Side-chain substitutions in a minibinder against a Flavobacterium periplasmic heavy metal sensor

The surface covered by the binder was a largely helical face of a periplasmic heavy metal sensor from an unclassified Flavobacterium. It combined hydrophobic and charged side chains and was flanked by loops from both ends of the chain. All structures and binding effects described here came from computational prediction, and none was measured.

Target sequence, possibly a single domain: MLFHLSNGPKDFRGPRKEPKEIIIEKLHFDSKQIAQYEALIATHRNTINTLDSTIKKLKRELYATLIENETPTNKTDSLFQAITEKQMAIEKVHFNHFLDIKKICKEEQLADYENLTAELAKIFSNKPPKK

Starting binder, 83 residues: GLSEDEEEELEEEKEAMFIAMSAIADIDPDYGARILTQFLASAIEDGDEEMLEFYKYVARYFLSEVDEDTPAIRELKALLESL

Binder helix 1 initially lay against target P19, I22, I23, F98 and L116, ending near target H44 and H94. Helix 2 covered target I123 and F124, and helix 3 reached both terminal loops. Each round altered the best design so far, called the template. Below, target residues are identified as such, and all others belong to the binder.

Round 1. Predicted binding after I27Y was greatly reduced. At the end of helix 1, I27 had rested against target I41, H44 and H97, whereas the tyrosine variant could not be placed reliably. The site probably lacked room for an aromatic ring, and isoleucine was retained.

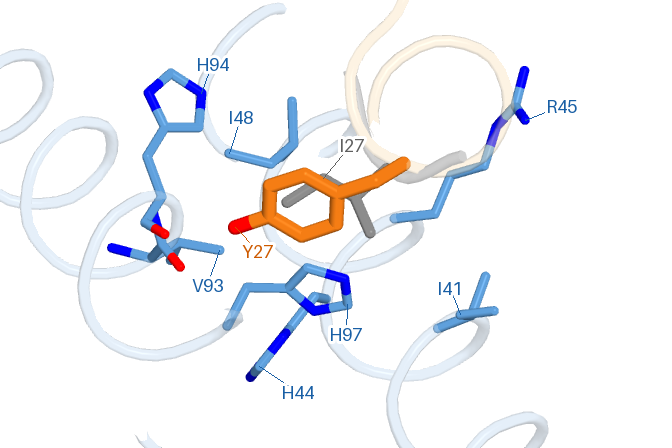
I27Y laid onto the earlier pose near target I41, H44 and H97, with the old side chain gray, the new one orange and target residues blue. These views use one predicted model apiece and draw its polar contacts as dashes; the text counts only contacts that most of the models share.

Round 2. The M51W variant was predicted to gain affinity and became the template. M51, in helix 3, had only grazed target P129, and tryptophan made no persistent contact. Elsewhere, Y61 gained target P19, while L2 and E50 lost their packing against target K131. These changes did not readily explain the improvement.

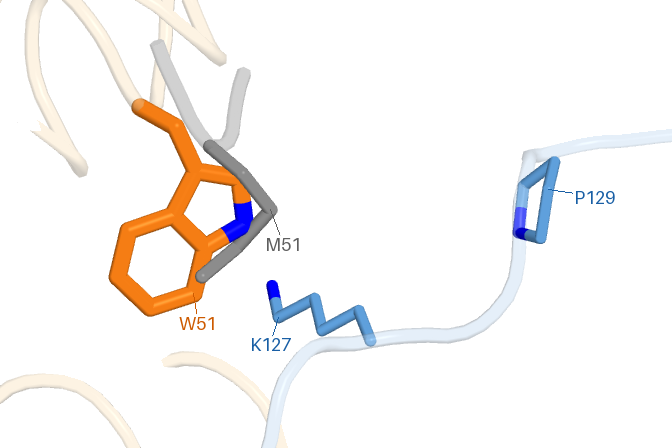
M51W beside target K127 and P129.

Round 3. With I27W, the complex was expected to form far less readily, and the substitution was discarded. The fit of isoleucine against target I41, H44 and H97 again gave way to an uncertain placement. A second aromatic failure strengthened the inference that space here was limited.

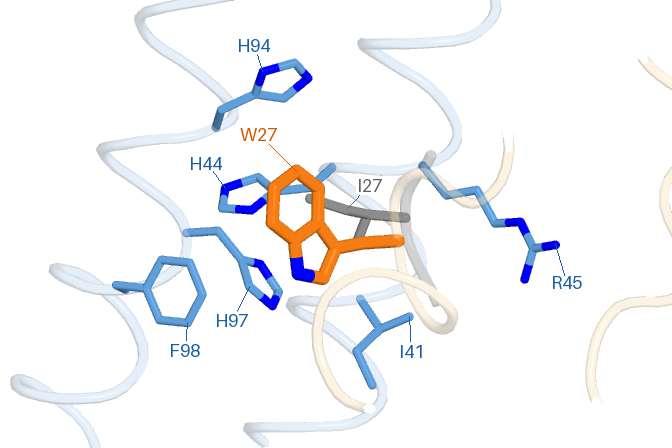
I27W with target I41, H44, H97 and F98.

Round 4. S22N with F39W probably brought a loss in modelled affinity, and neither was kept. In helix 1, N22 preserved the contact with target P19 and added target I22. In helix 2, W39 stayed on target I123 and formed a hydrogen bond to its backbone. D26, however, no longer packed against target K20. The loss could not be assigned to either substitution alone.

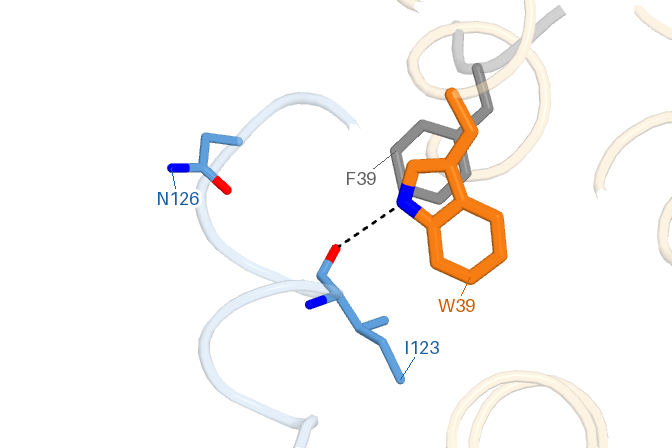
F39W beside target I123 and N126.

Round 5. Predicted binding after F62L was, tentatively, unchanged, so the template stood. Neither side chain at this helix 3 position engaged the target consistently. Indirect changes, including the loss of Y61 against target I22 and E65 against target P19, had no evident net cost.

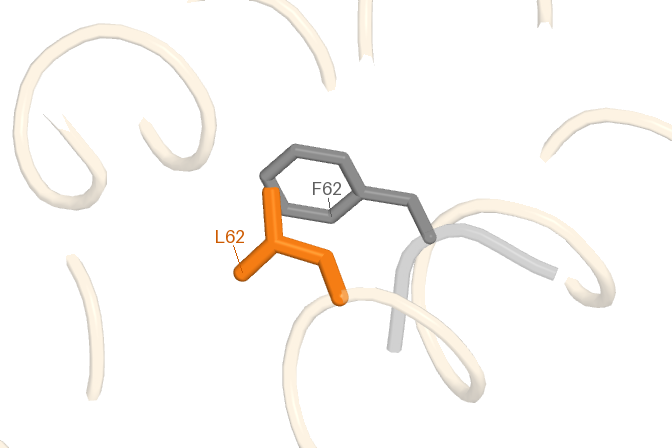
F62L, with no target residue near enough to be drawn.

Round 6. The E15N variant was predicted to keep the template's affinity and was not adopted. In helix 1, a salt bridge to target K26 was exchanged for a hydrogen bond to target D11 and packing against target D11 and F12. Either the bridge contributed little or the new contacts compensated for it.

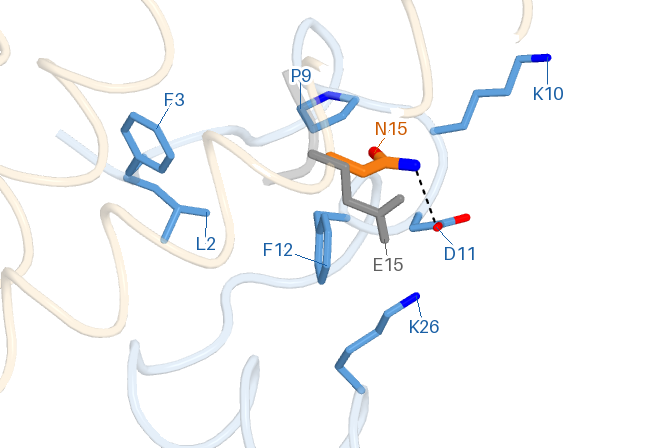
E15N with target D11, F12 and K26.

Round 7. With A16R, the complex was expected to form more readily, and the substitution joined M51W in the template. Alanine in helix 1 had simply rested against target E119. Arginine formed a salt bridge with that residue and reached target N115, while R60 gained target F12. A long, positive side chain plausibly suited this acidic spot, which also lay close to the binder's own E13.

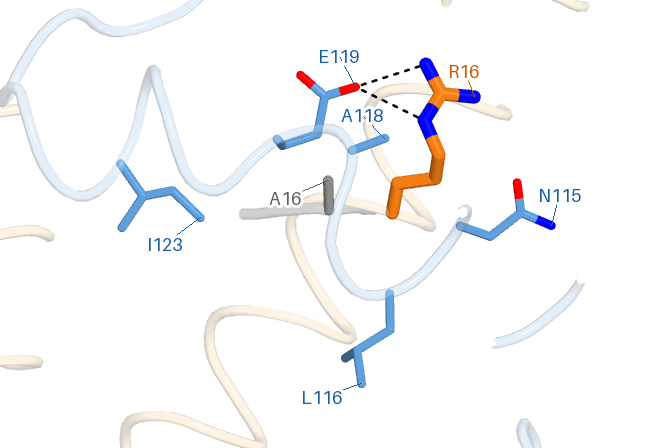
A16R near target N115, L116 and E119.

Round 8. F39W alone probably made no real difference to modelled affinity and was set aside. Phenylalanine had touched target I123, N126, K127 and P128, of which tryptophan kept the first and last. The larger ring appeared tolerable, hinting that the loss in round 4 involved S22N, although the template had since changed.

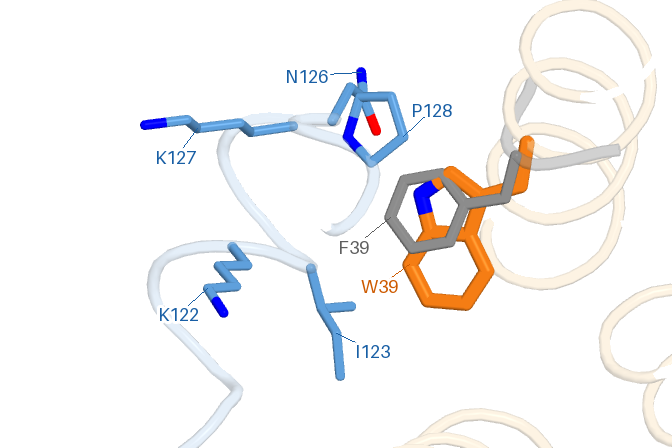
F39W alongside target I123, N126, K127 and P128.

Round 9. Predicted binding after D48E appeared unchanged, and aspartate remained. In the loop between helices 2 and 3, D48 had scarcely reached target K131. The longer glutamate lay against target K130 and K131 and hydrogen-bonded to the latter's backbone. Contacts with a potentially mobile chain end may have been worth little.

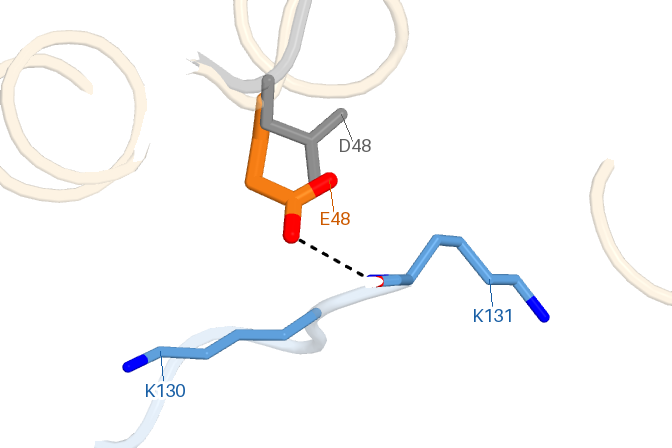
D48E beside target K130 and K131.

Round 10. The F39N variant was predicted to lose much of its affinity and was rejected. Packing against target I123, N126, K127 and P128 dwindled to a marginal contact with target N126, and D26 lost its hydrogen bond to the backbone of target K20. Given the tolerance of tryptophan, position 39 seemed to need a large hydrophobic surface that asparagine could not supply.

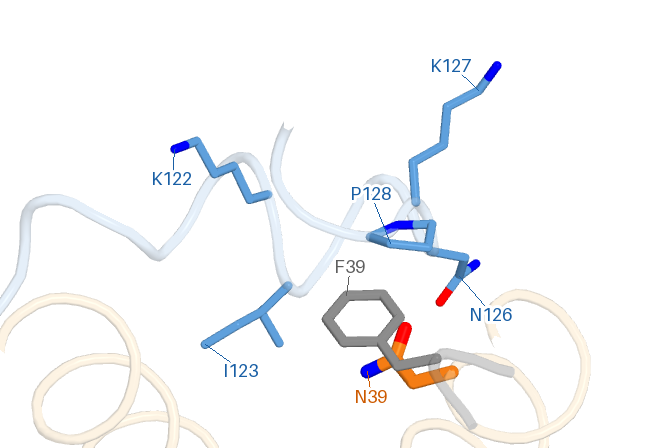
F39N with target I123, N126, K127 and P128.

Round 11. With Y57S, the complex was expected to form about as readily, leaving the template in place. The helix 3 tyrosine had covered target L5, F12 and G14, whereas serine merely brushed target F3. This packing against the target's N-terminal loop was apparently dispensable.

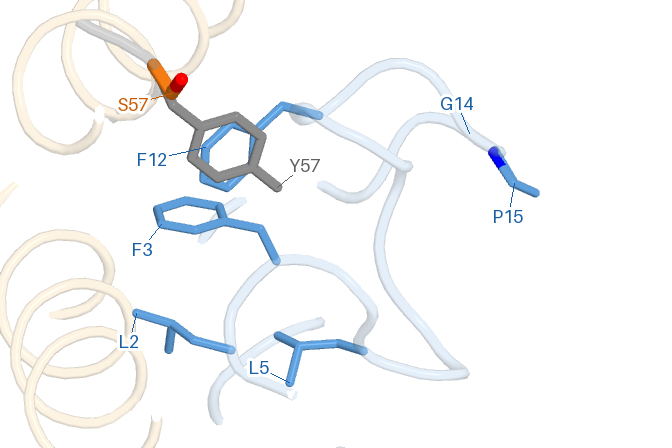
Y57S near target F3, L5, F12 and G14.

Round 12. D26L with D28E brought a large loss in modelled affinity, and both were discarded. D26, in helix 1, had contacted target P19, K20 and I41, with hydrogen bonds to the backbone of target K20 and from its own backbone to target R45. D28, in the following loop, had touched target I48 and hydrogen-bonded to target H94. In a shifted pose, L26 met target H44 and H94, E28 had no stable partner, and R16 lost its bridge to target E119. The two substitutions' effects could not be separated.

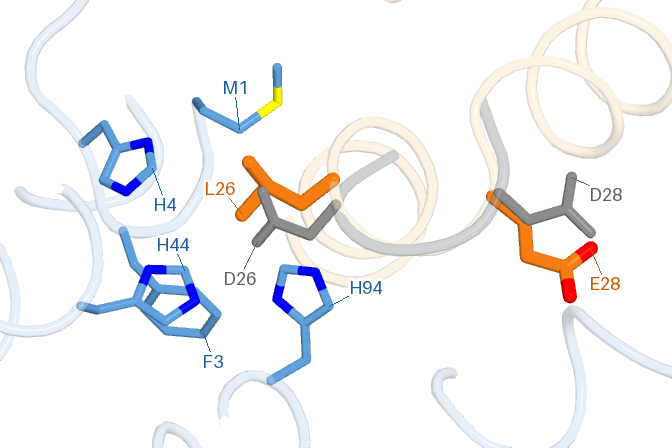
D26L and D28E near target H44 and H94, with the old binder laid onto the new pose.

Round 13. Predicted binding after D26R was sharply reduced, so aspartate was retained. Its contacts around target K20 were replaced by a backbone hydrogen bond to target H94, and the new positive charge lay close to target R45. Again the pose shifted, breaking the salt bridges to target E119 and K122. Since both leucine and arginine accompanied a shift, the short, hydrogen-bonding aspartate probably helped hold helix 1 in register.

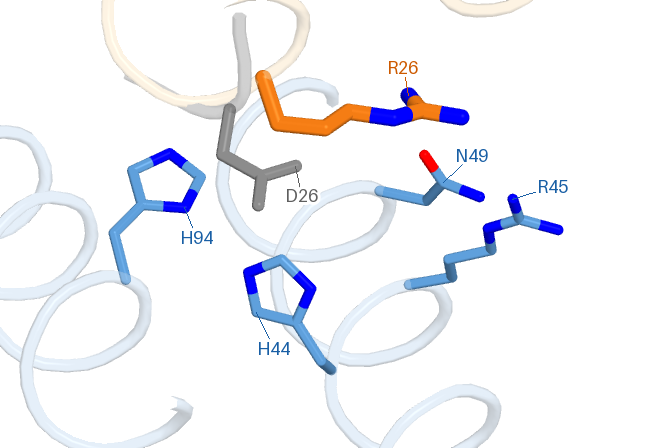
D26R near target H44, R45 and H94, with the old binder laid onto the new pose.

Round 14. The I19M variant was predicted to lose affinity and was not carried forward. Methionine in helix 1 kept isoleucine's contacts with target K26 and L116 and added target I22 and I23. Broader contact was therefore no guarantee of improvement. A flexible, unbranched chain may have fitted less well, and R60 and E65 also lost packing elsewhere.

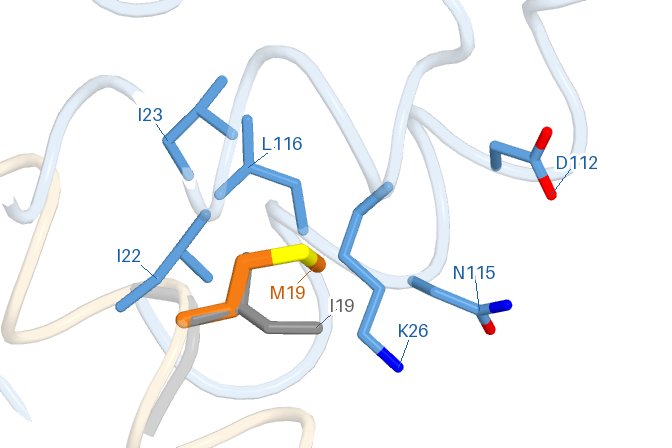
I19M among target I22, I23, K26 and L116.

Round 15. With E7R and I35V, the complex was expected to form more readily, and both entered the template. Position 7, in helix 1, had no lasting target contact before or after, and the smaller valine in helix 2 remained against target I123. I24 gained target I123, while I27 lost target H94. Adjusted packing or a less negative binder might have helped, but neither substitution could be credited individually.

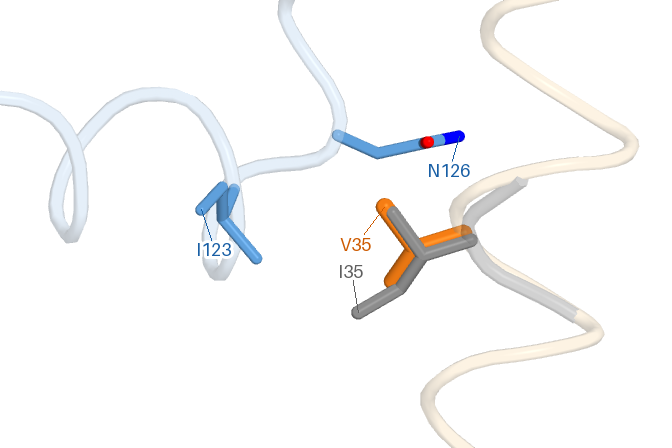
I35V beside target I123 and N126.

Round 16. A25F with Y57E probably left modelled affinity much the same, and the pair was not adopted. Phenylalanine in helix 1 touched target P19, as alanine had. Glutamate kept target F12 but gave up target L5, S6, G14 and P15. As in round 11, the tyrosine seemed unnecessary, although compensation by F25 could not be excluded.

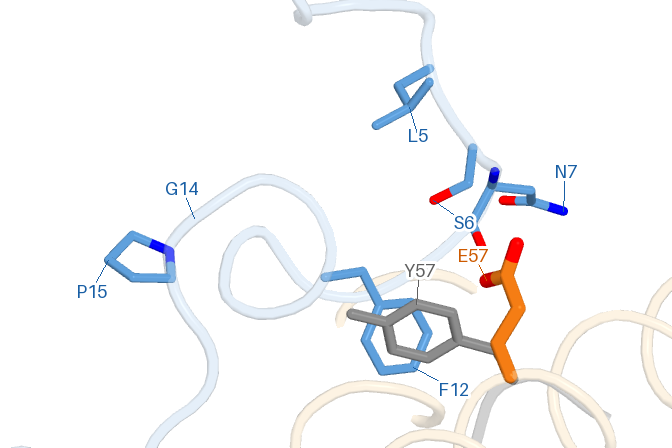
Y57E with target L5, S6, F12, G14 and P15.

Round 17. Predicted binding after W51D was greatly reduced, and tryptophan stayed. In this template W51 rested on target P129, whereas aspartate only skimmed target K131 and the binder took a different pose. Together with round 2, this suggested a preference for hydrophobic bulk, perhaps partly to support the binder's own fold, since the direct contact was sparse.

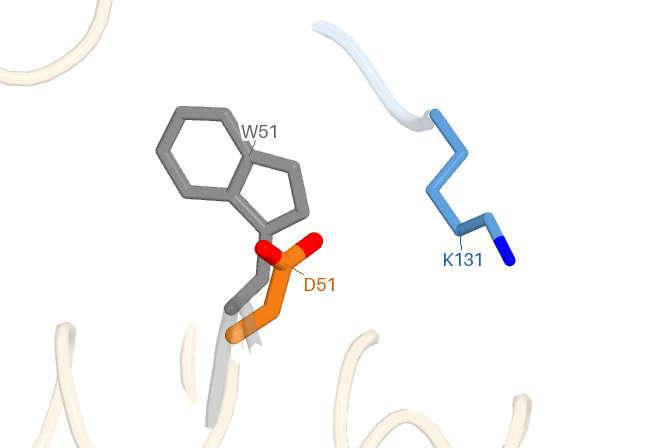
W51D near target K131, with the old binder laid onto the new pose.

Round 18. The variant carrying D28N and F39W was predicted to suffer a large loss of affinity and was rejected. N28 kept the hydrogen bond to target H94 and removed a like-charge pairing with target D52, but lost target I48. W39 held target I123 and exchanged target N126, K127 and P128 for target P129, while E13 lost its bridge to target K122. The neutral result for F39W on an earlier template cast suspicion on D28N, although a joint effect remained possible.

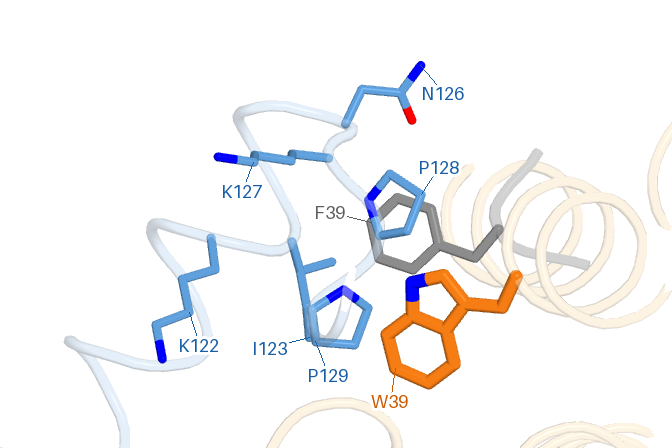
F39W alongside target I123, N126, P128 and P129.

Round 19. With I19V, the complex was expected to form as readily as before, and the template was left unaltered. Valine lay against target I22 and I23 in place of target K26 and L116. Set beside the methionine result, this suggested that compact, β-branched side chains suited the position.

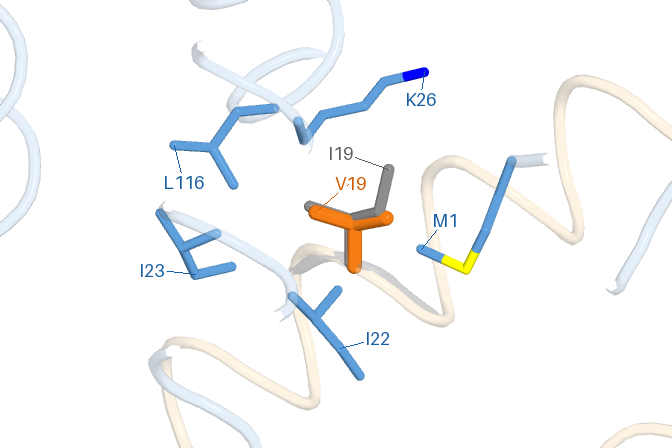
I19V among target I22, I23, K26 and L116.

The best design was the template established in round 15, carrying E7R, A16R, I35V and M51W. It was predicted to bind far better than the starting design, and its interface was modelled with confidence.

Final sequence: GLSEDEREELEEEKERMFIAMSAIADIDPDYGARVLTQFLASAIEDGDEEWLEFYKYVARYFLSEVDEDTPAIRELKALLESL

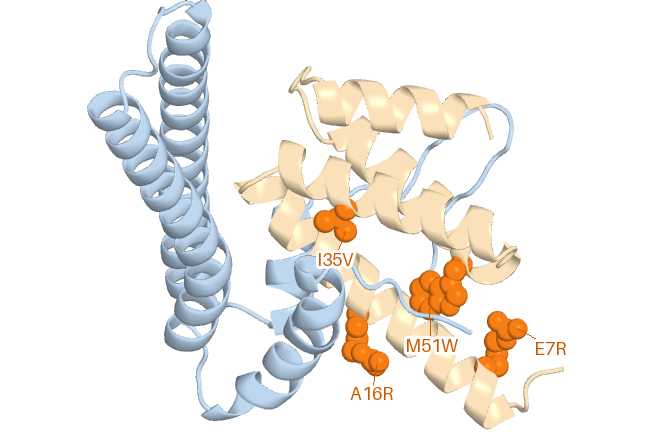
The whole final complex, with the target pale blue, the binder pale orange and the side chains that differ from the start as orange spheres.

Overall, the predictions favored a binder anchored at the end of helix 1, with aspartate at 26 against the backbone of target K20, isoleucine at 27 against target I41, H44 and H97 and, less certainly, aspartate at 28 beside target H94. They also favored arginine at 16 opposite target E119, a β-branched residue at 19, an aromatic ring at 39 over target I123, and tryptophan at 51 near target P129. R7 and V35 were supported only as a pair, while positions 15, 48, 57 and 62 tolerated the replacements tried. The predictions argued against aromatic bulk at 27, replacement of D26, methionine at 19, and small polar or charged residues at 39 and 51.